# Antibody substitutions against a Neobacillus carboxymuconolactone decarboxylase family protein

The target is a carboxymuconolactone decarboxylase family protein from Neobacillus.

Target sequence: MQQKTTKDWRDTIKEYDPEMDEKLFNYIGHILARESEIPRKYKELLLVATSSAMRNLSSLESHAQGALNHGATKKEIYEAISLASLSAGVPAFIEGLKVLEQLK

Starting Fv (VH and VL, each numbered sequentially): VH: QVQLVQSGAEVKKPGSSVKVSCRASGGTFNFGGFSWVRQAPGQGLEWMGGIFPFKRTVHYAQKFQGRVTITADASTSTAYMELSSLRSEDTAVYYCARGQDSEFPDYGFYDRNFHYWGQGTLVTVSS VL: AIRMTQSPSSVSASVGDRVTITCRASQSLYKYLAWYQQKPGKAPKLLIYSASTLQSGVPSRFSGSGSGTDFTLTISSLQPEDFATYYCQQTFSSVLTFGPGTKVDIK

Co-folded model of the target and the binder:
Amino acid sequence: MQQKTTKDWRDTIKEYDPEMDEKLFNYIGHILARESEIPRKYKELLLVATSSAMRNLSSLESHAQGALNHGATKKEIYEAISLASLSAGVPAFIEGLKVLEQLK
Amino acid sequence: QVQLVQSGAEVKKPGSSVKVSCRASGGTFNFGGFSWVRQAPGQGLEWMGGIFPFKRTVHYAQKFQGRVTITADASTSTAYMELSSLRSEDTAVYYCARGQDSEFPDYGFYDRNFHYWGQGTLVTVSS
Amino acid sequence: AIRMTQSPSSVSASVGDRVTITCRASQSLYKYLAWYQQKPGKAPKLLIYSASTLQSGVPSRFSGSGSGTDFTLTISSLQPEDFATYYCQQTFSSVLTFGPGTKVDIK
């Protein structure tokens, strides 16, 4: 991907309603980062699977790395990607494997 | 836990360019924003620009627009700042600075506070 | 770009004094403001972010207040290690700016 100089979308939100920017940040943190019944590792693996199903490779990369950061293995990430095939077909799985290959 | 280690001091002639590197360890390189901040002798802090590597988004202070280029290389965990057309008033210590890793980098939610700083790189521009 | 000013430019104080530093922005920042401490020859250190949130490891004698355009950093009882220069920084815009700094010197 090319380096971008696009206006930051958060600047736009802050121009109209900076409280909304704060609420969005807290909302995401509430769902993803708070300690809850599903530990962060598995929240990230669930998001790997859903991102694969949606063919959103940028989100898949983000959540695969998040899973690694919270103790997941590459094999667990592989399995999460493979689950996408049950809902979105084999092509979603194949595309997701490209991201797994590039993980460090 | 993030550490930022910058390249060494440089002496440059007016009209030339300098490229300062900032190697990051700890954290996830692409998940945090990097900024470059300079400080001329006896002067205050001056933000030059920054990059968020995951989305490859870059912003520059107007003063440096056209002369500064900020890049990042995830394969070497290194951010770069290149300043061209150097003048004597560009003599300063150049810092790289970084926020904490983003919890949700795909949307570009990243920390604009500077939790981590490099040791600084003195660039001296003299004839 | 958002312009930042600080007052005073310097202050002389004694150990145990209460020190108050003011930062003003050219437009509302809501609460997107940070404070840094810098000692000679050293990189800056984050003290406070989001106007009033104390960074981990920073002593409780430091506090921040304000929102909108006017912000204050307070050191409730100055210690020998607090003699330094203090900078505010707006984090509202993707184009960041620092204030000019306030030097706190021993009286």

Nothing here was measured: every structure and outcome comes from a predictive model.

## VH R112K and VL S94E

In the starting design, our initial baseline, VH R112 forms salt bridges with target D8 and D11, and VL S94 touches D8 and hydrogen-bonds to D11. With both replaced, predicted affinity is much lower, so the baseline stays.

VH K112 loses the salt bridges while remaining near positive target K14, and VL E94 puts a negative charge beside both aspartates. Either could be responsible.

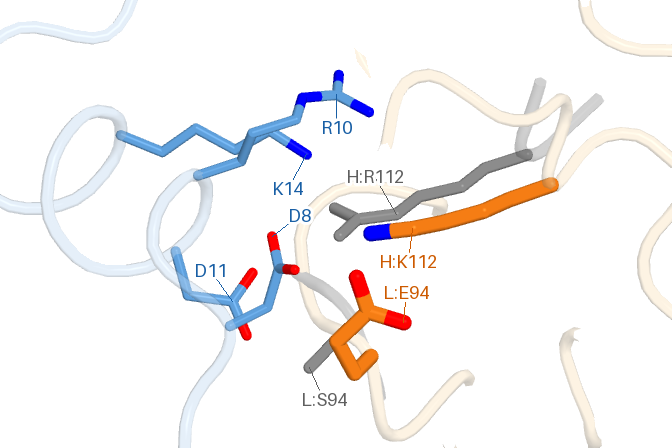
VH R112K and VL S94E near target D8, R10, D11 and K14, with old side chains gray, new ones orange and target residues blue. Only one of the repeated predictions is pictured each time, with dashes for its possible hydrogen bonds; the text goes by what most predictions agree on, which may be fewer bonds.

## VH F104V and VL S93K

VH F104 rests against target I28 and L32, while VL S93 only grazes target D11. The calculation favors this variant, which becomes the baseline.

VH V104 keeps both hydrophobic contacts and adds target F25, and VL K93 lies against target D11. A compact side chain and a positive charge may each suit their surroundings. Contacts also shift elsewhere, with VH F31 moving toward target N69 and H70.

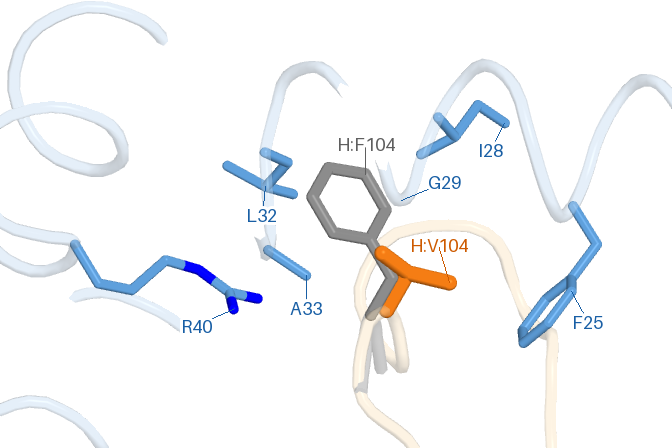
VH F104V near target F25, I28, L32 and A33, with the old binder superposed on the new pose.

## VH D106E

In the current baseline, VH D106 makes a salt bridge with target R40 and hydrogen bonds with S62 and H63, close to negative E44. Glutamate outperforms it in silico and is carried forward.

VH E106 keeps the salt bridge and trades the hydrogen bonds for packing against target E44, S62, H63 and G66. The extra methylene probably fills the site better while preserving the charge.

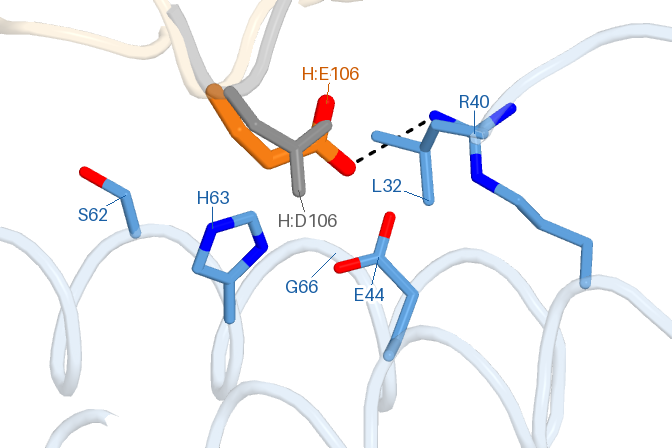
VH D106E among target R40, E44, S62, H63 and G66.

## VL Y30R

VL Y30 lies against target P18 and E19 and hydrogen-bonds to E22. Arginine leaves predicted affinity about the same, and tyrosine stays.

VL R30 retains target P18 and forms a salt bridge with E22, but VL K31 loses its own bridge to that glutamate. The gain and loss may cancel.

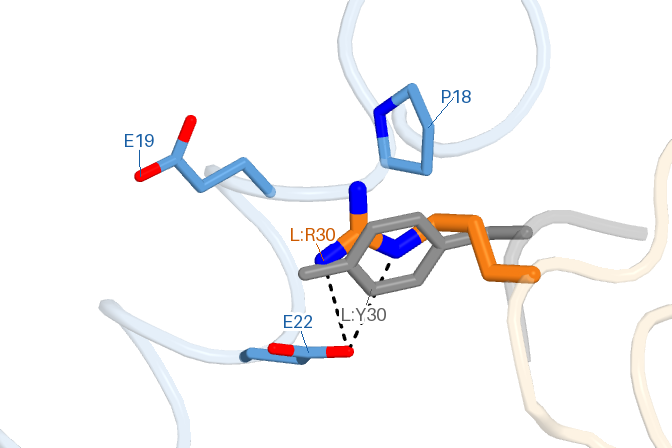
VL Y30R beside target P18, E19 and E22.

## VL Y32W

VL Y32 contacts target K14 and hydrogen-bonds to D21. By the model, the tryptophan variant is far less likely to bind, and it is dropped.

No reliable pose emerges, so its contacts are unknown. Tryptophan is bulkier and lacks the hydroxyl, which suggests that the site depends on tyrosine's size or hydrogen bonding.

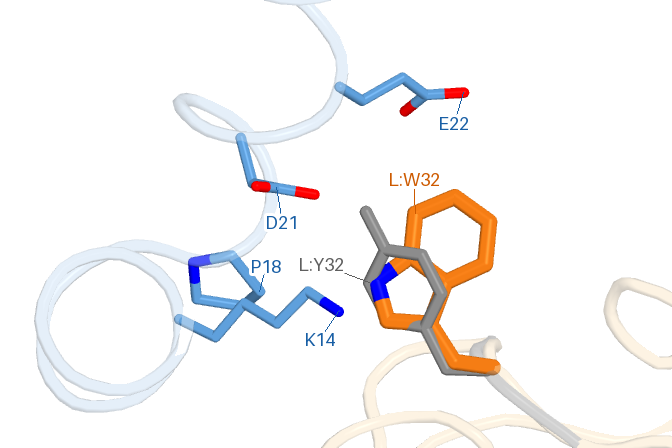
VL Y32W near target K14, P18, D21 and E22, with the variant overlaid on the earlier pose.

## VH F31N, VH P105Y and VL F92Y

VH F31 leans on target N69 and H70, VH P105 skims R40, and VL F92 meets K14 through packing and a backbone hydrogen bond. The calculation strongly disfavors the combination, and the baseline holds.

VH N31 scarcely reaches the target, whereas VH Y105 gains target G66 and N69, and VL Y92 keeps K14. Lost packing at VH 31 or a loop reshaped without its proline might outweigh the new contacts.

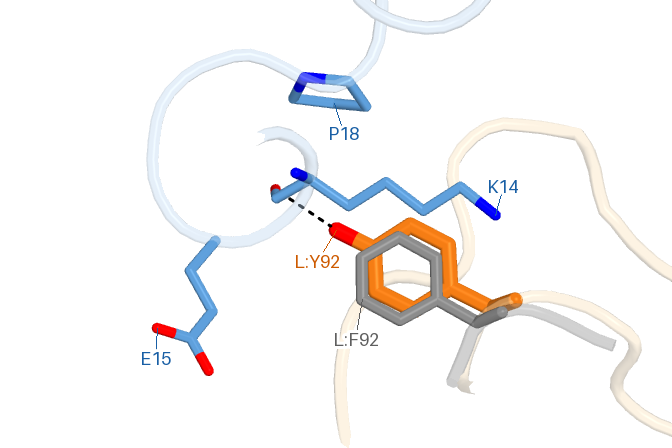
VL F92Y beside target K14, E15 and P18.

## VH N30Q, VH F54Y and VH F109E

VH N30 brushes target Q65 and N69, and VH F54 covers S62, Q65 and G66. VH F109 nestles among target W9, R10, L24, F25 and I28. This variant underperforms badly in silico and is discarded.

VH Q30 has no lasting contact, VH Y54 touches target Q65 and hydrogen-bonds to N69, and VH E109 retains only F25. Putting a charge into a largely hydrophobic pocket is a plausible cause, though it is not tested alone.

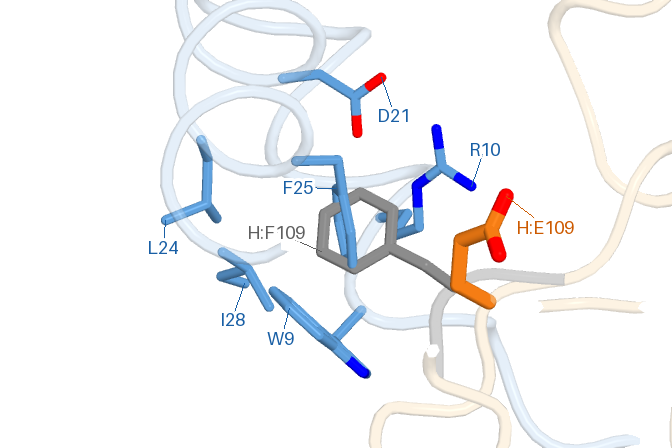
VH F109E among target W9, R10, L24, F25 and I28.

## VH F31Y, VH E103P and VL K31H

VH F31 contacts target N69 and H70. VH E103 touches target A33 and makes a backbone hydrogen bond to R40, while VL K31 forms a salt bridge with E22. Predicted affinity is higher for this variant, making it the new baseline.

VH Y31 adds a hydrogen bond to target H70, VH P103 keeps the backbone bond and meets F25, and VL H31 hydrogen-bonds to E22. Added polar contact or a stiffer loop could help, but the effects cannot be separated.

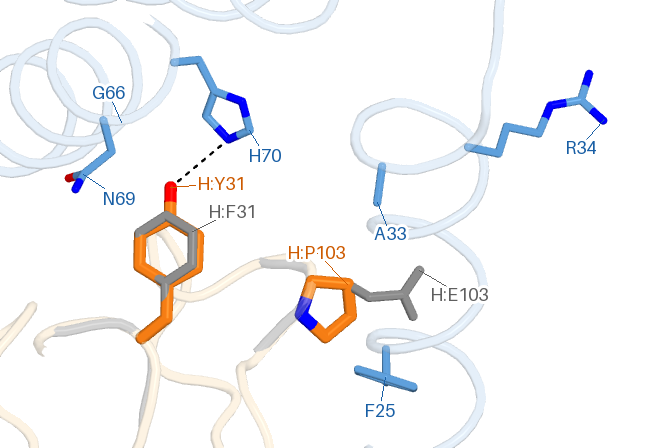
VH E103P and VH F31Y near target F25, A33, N69 and H70.

## VH P105I and VH Y107P

VH P105 has only a glancing contact with target R40. VH Y107 sits against target I28, L32 and H63, hydrogen-bonding to H63 and, through the backbone, to W9. Predicted affinity falls sharply, and neither substitution is kept.

VH I105 gains target S62 and Q65, but VH P107 merely grazes D8. Proline lacks both an aromatic ring and a backbone NH, so it probably removes an anchor and may distort CDR-H3.

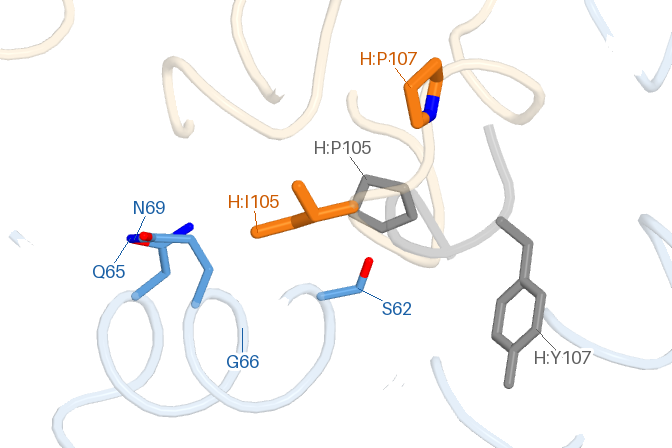
VH Y107P and VH P105I with target S62, Q65, G66 and N69, the old binder superposed on the new pose.

## VH E106Q

VH E106 pairs with target R40 and fits against E44, S62, H63 and G66. Glutamine is disfavored by the calculation, so glutamate remains.

VH Q106 hydrogen-bonds to target R40 and E44 but cannot form a salt bridge. Because the side chains are similar in size, the charge appears worth keeping even with E44 nearby.

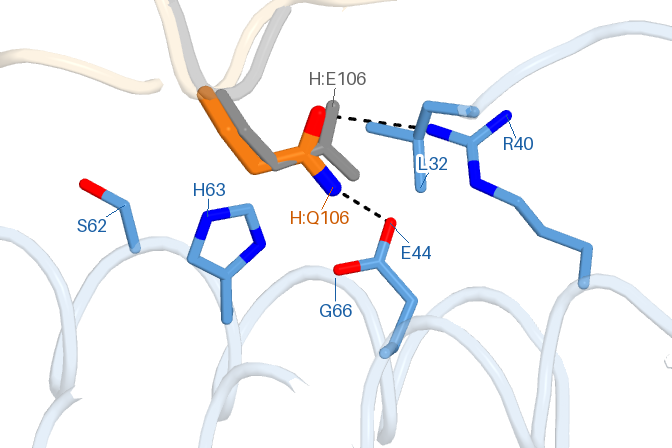
VH E106Q among target R40, E44, S62, H63 and G66.

## VH P105G, VH R112S and VL S94Y

VH P105 skims target R40, while VH R112 and VL S94 both engage target D8 and D11. The model finds this variant much less likely to bind, and the baseline is unchanged.

It cannot be placed on the target with confidence. Possible causes are a looser loop from glycine, the loss of arginine's charge, and crowding by tyrosine.

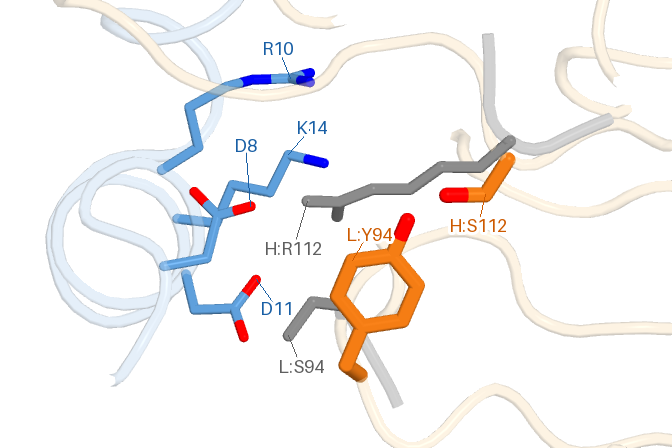
VH R112S and VL S94Y near target D8, R10, D11 and K14, with the variant overlaid on the earlier pose.

## VH N30Y, VH I51Y and VH E106S

VH N30 now hydrogen-bonds to target N69, VH I51 lightly touches Q3, and VH E106 holds its salt bridge with R40. In silico, the variant underperforms by a wide margin and is set aside.

VH Y30 meets target Q65 instead, VH Y51 has no stable contact, and VH S106 reaches only S62. Losing both length and charge at VH 106 fits the earlier results, although the tyrosines may contribute.

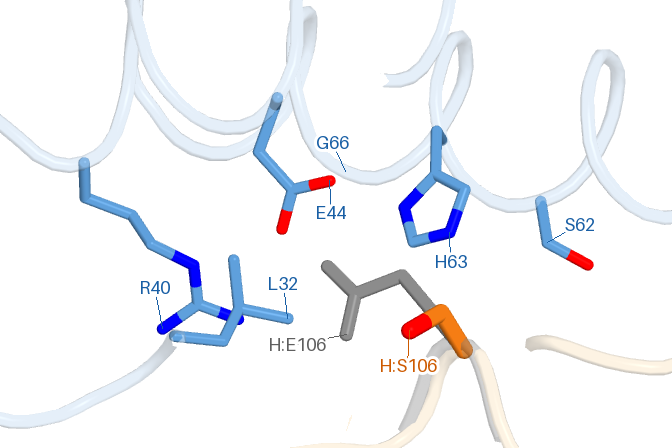
VH E106S among target R40, E44, S62, H63 and G66.

## VH F109V and VL F92L

VH F109 is nested against target W9, R10, L24 and F25, and VL F92 contacts K14. These smaller side chains give much lower predicted affinity and are not adopted.

VL L92 preserves the contacts with target K14, whereas VH V109 loses W9 and L24. An underfilled pocket at VH 109 is therefore the likelier explanation.

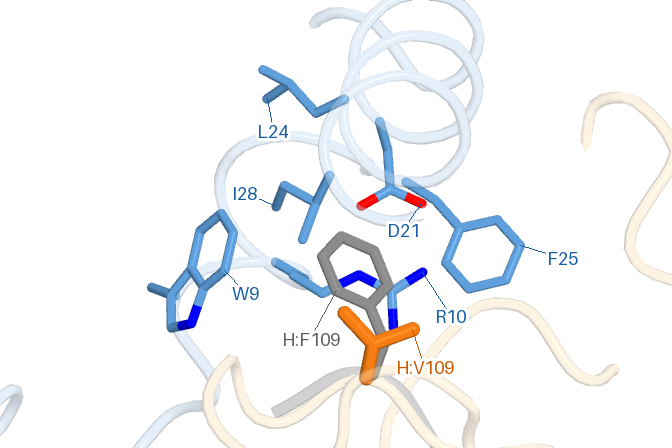
VH F109V among target W9, R10, L24 and F25.

## VH Y31H and VH R56Q

VH Y31 engages target N69 and H70. VH R56 touches target M1, makes a backbone hydrogen bond with K4 and forms a salt bridge with E61. The calculation disfavors the pair, leaving the baseline in place.

VH H31 hydrogen-bonds to target N69 but loses H70, and VH Q56 has no persistent contact. VH N30, F54 and Y107 also lose contacts, so the cost may be spread across the interface.

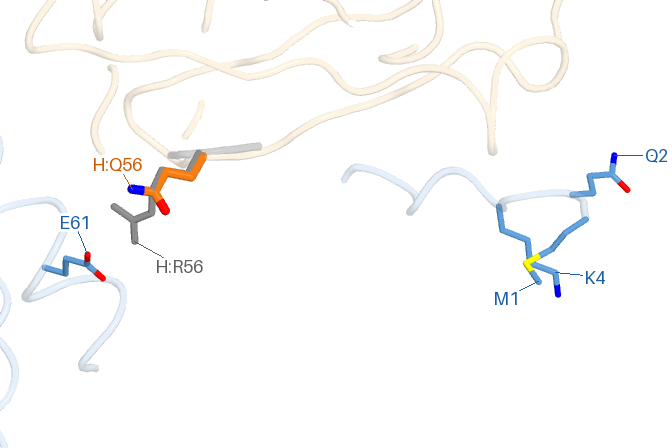
VH R56Q near target M1, Q2, K4 and E61.

## VH R56S

This variant changes only VH R56, which contacts target M1, K4 and E61. Predicted affinity is essentially unchanged, and arginine is retained.

VH S56 makes no consistent contact, so the salt bridge seems dispensable, perhaps because repulsion from target K4 offsets it. The previous variant's decline is therefore unlikely to come from losing arginine alone.

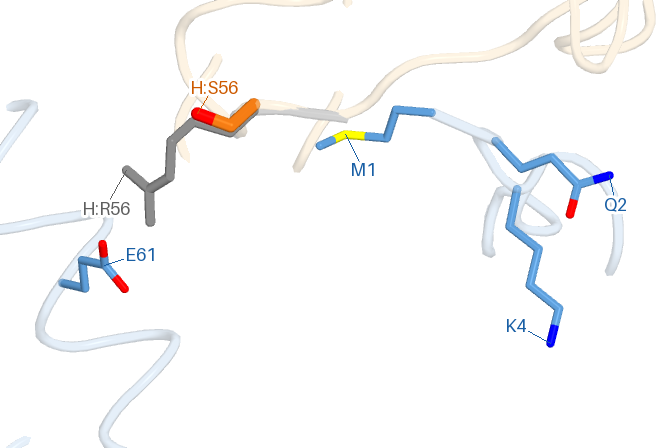
VH R56S near target M1, Q2, K4 and E61.

## VH I51T, VH P103D and VH F109Y

VH I51 grazes target Q3, VH P103 contacts F25 and R40, and VH F109 occupies the pocket by W9 and L24. By the model, binding becomes far less likely, so the baseline stands.

The pose shifts. VH T51 loses touch with the target, VH D103 forms a salt bridge with target R40, and VH Y109 moves to F25, I28 and G29. The pocket may not accommodate a hydroxyl, or the new charge may pull the loop away.

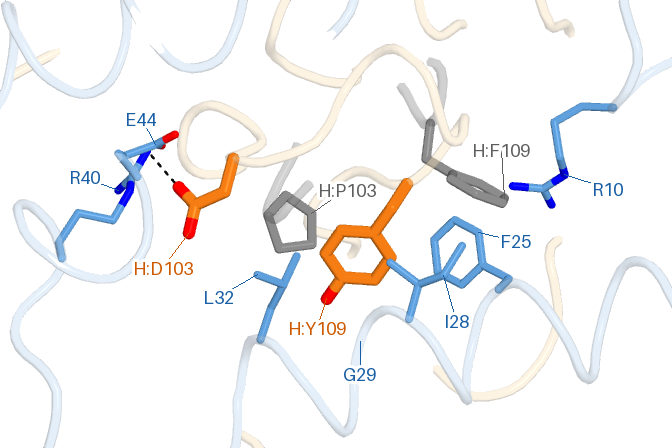
VH F109Y and VH P103D near target R10, F25, I28, G29 and R40.

## VH Y31M

VH Y31 rests against target N69 and hydrogen-bonds to H70. Methionine performs about equally in silico, and tyrosine stays.

VH M31 only brushes target N69. Neither the ring nor its hydrogen bond appears essential, which weakens lost contacts here as an explanation for the asparagine and histidine variants.

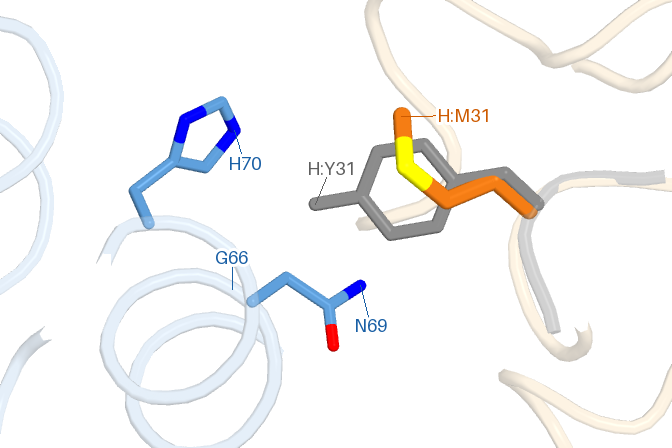
VH Y31M beside target G66, N69 and H70.

## VH I51V and VH P103I

VH I51 makes slight contact with target Q3, while VH P103 touches F25 and hydrogen-bonds through the backbone to R40. The calculation shows no clear preference, so the baseline is kept.

VH V51 still skims target Q3, and VH I103 preserves proline's contacts while adding A33. Proline's rigidity thus seems unnecessary at VH 103.

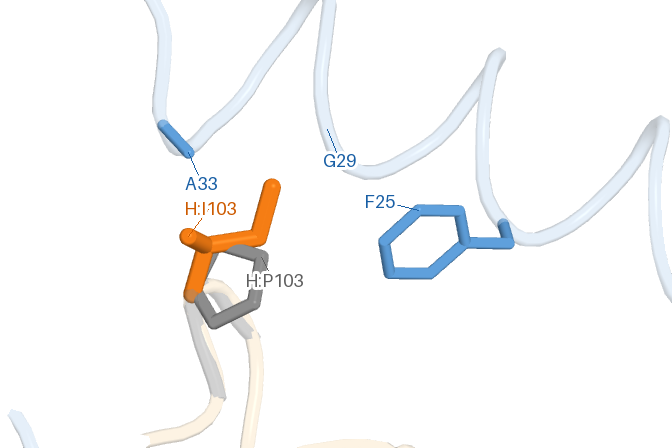
VH P103I beside target F25, G29 and A33.

## What the predictions favor

The best design carries VH F31Y, E103P, F104V and D106E with VL K31H and S93K. Its predicted affinity is much higher than that of the start, and its interface is modelled with confidence.

Final Fv: VH: QVQLVQSGAEVKKPGSSVKVSCRASGGTFNYGGFSWVRQAPGQGLEWMGGIFPFKRTVHYAQKFQGRVTITADASTSTAYMELSSLRSEDTAVYYCARGQDSPVPEYGFYDRNFHYWGQGTLVTVSS VL: AIRMTQSPSSVSASVGDRVTITCRASQSLYHYLAWYQQKPGKAPKLLIYSASTLQSGVPSRFSGSGSGTDFTLTISSLQPEDFATYYCQQTFKSVLTFGPGTKVDIK

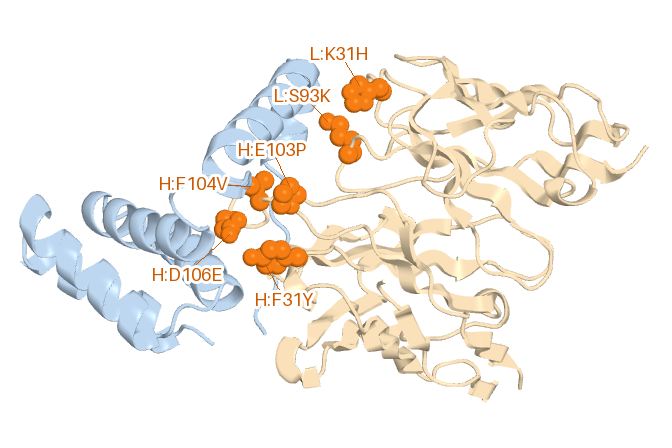
The final complex, with the target pale blue, the binder pale orange and substituted side chains as orange spheres.

The predictions favor a CDR-H3 that covers the target's hydrophobic surface around W9, L24, F25, I28 and L32, with valine at VH 104, tyrosine at VH 107 and phenylalanine at VH 109. Every variant replacing either aromatic residue fares much worse, though always alongside other substitutions. The clearest evidence is at VH 106, where glutamate supplies both reach and a negative charge for target R40.

Around that core, the model favors complementing the target's acidic residues: VH R112 and a small, polar VL S94 at D8 and D11, VL K93 at E15, and VL Y32 at D21. VH 31, 56 and 103 and VL 30 each tolerate at least one alternative.

The changes to avoid, by these predictions, are tryptophan at VL 32 and a neutral or shorter side chain at VH 106. Variants with several substitutions also argue, less directly, against a smaller or more polar residue at VH 109, replacing VH P105, and an acidic or bulky residue at VL 94.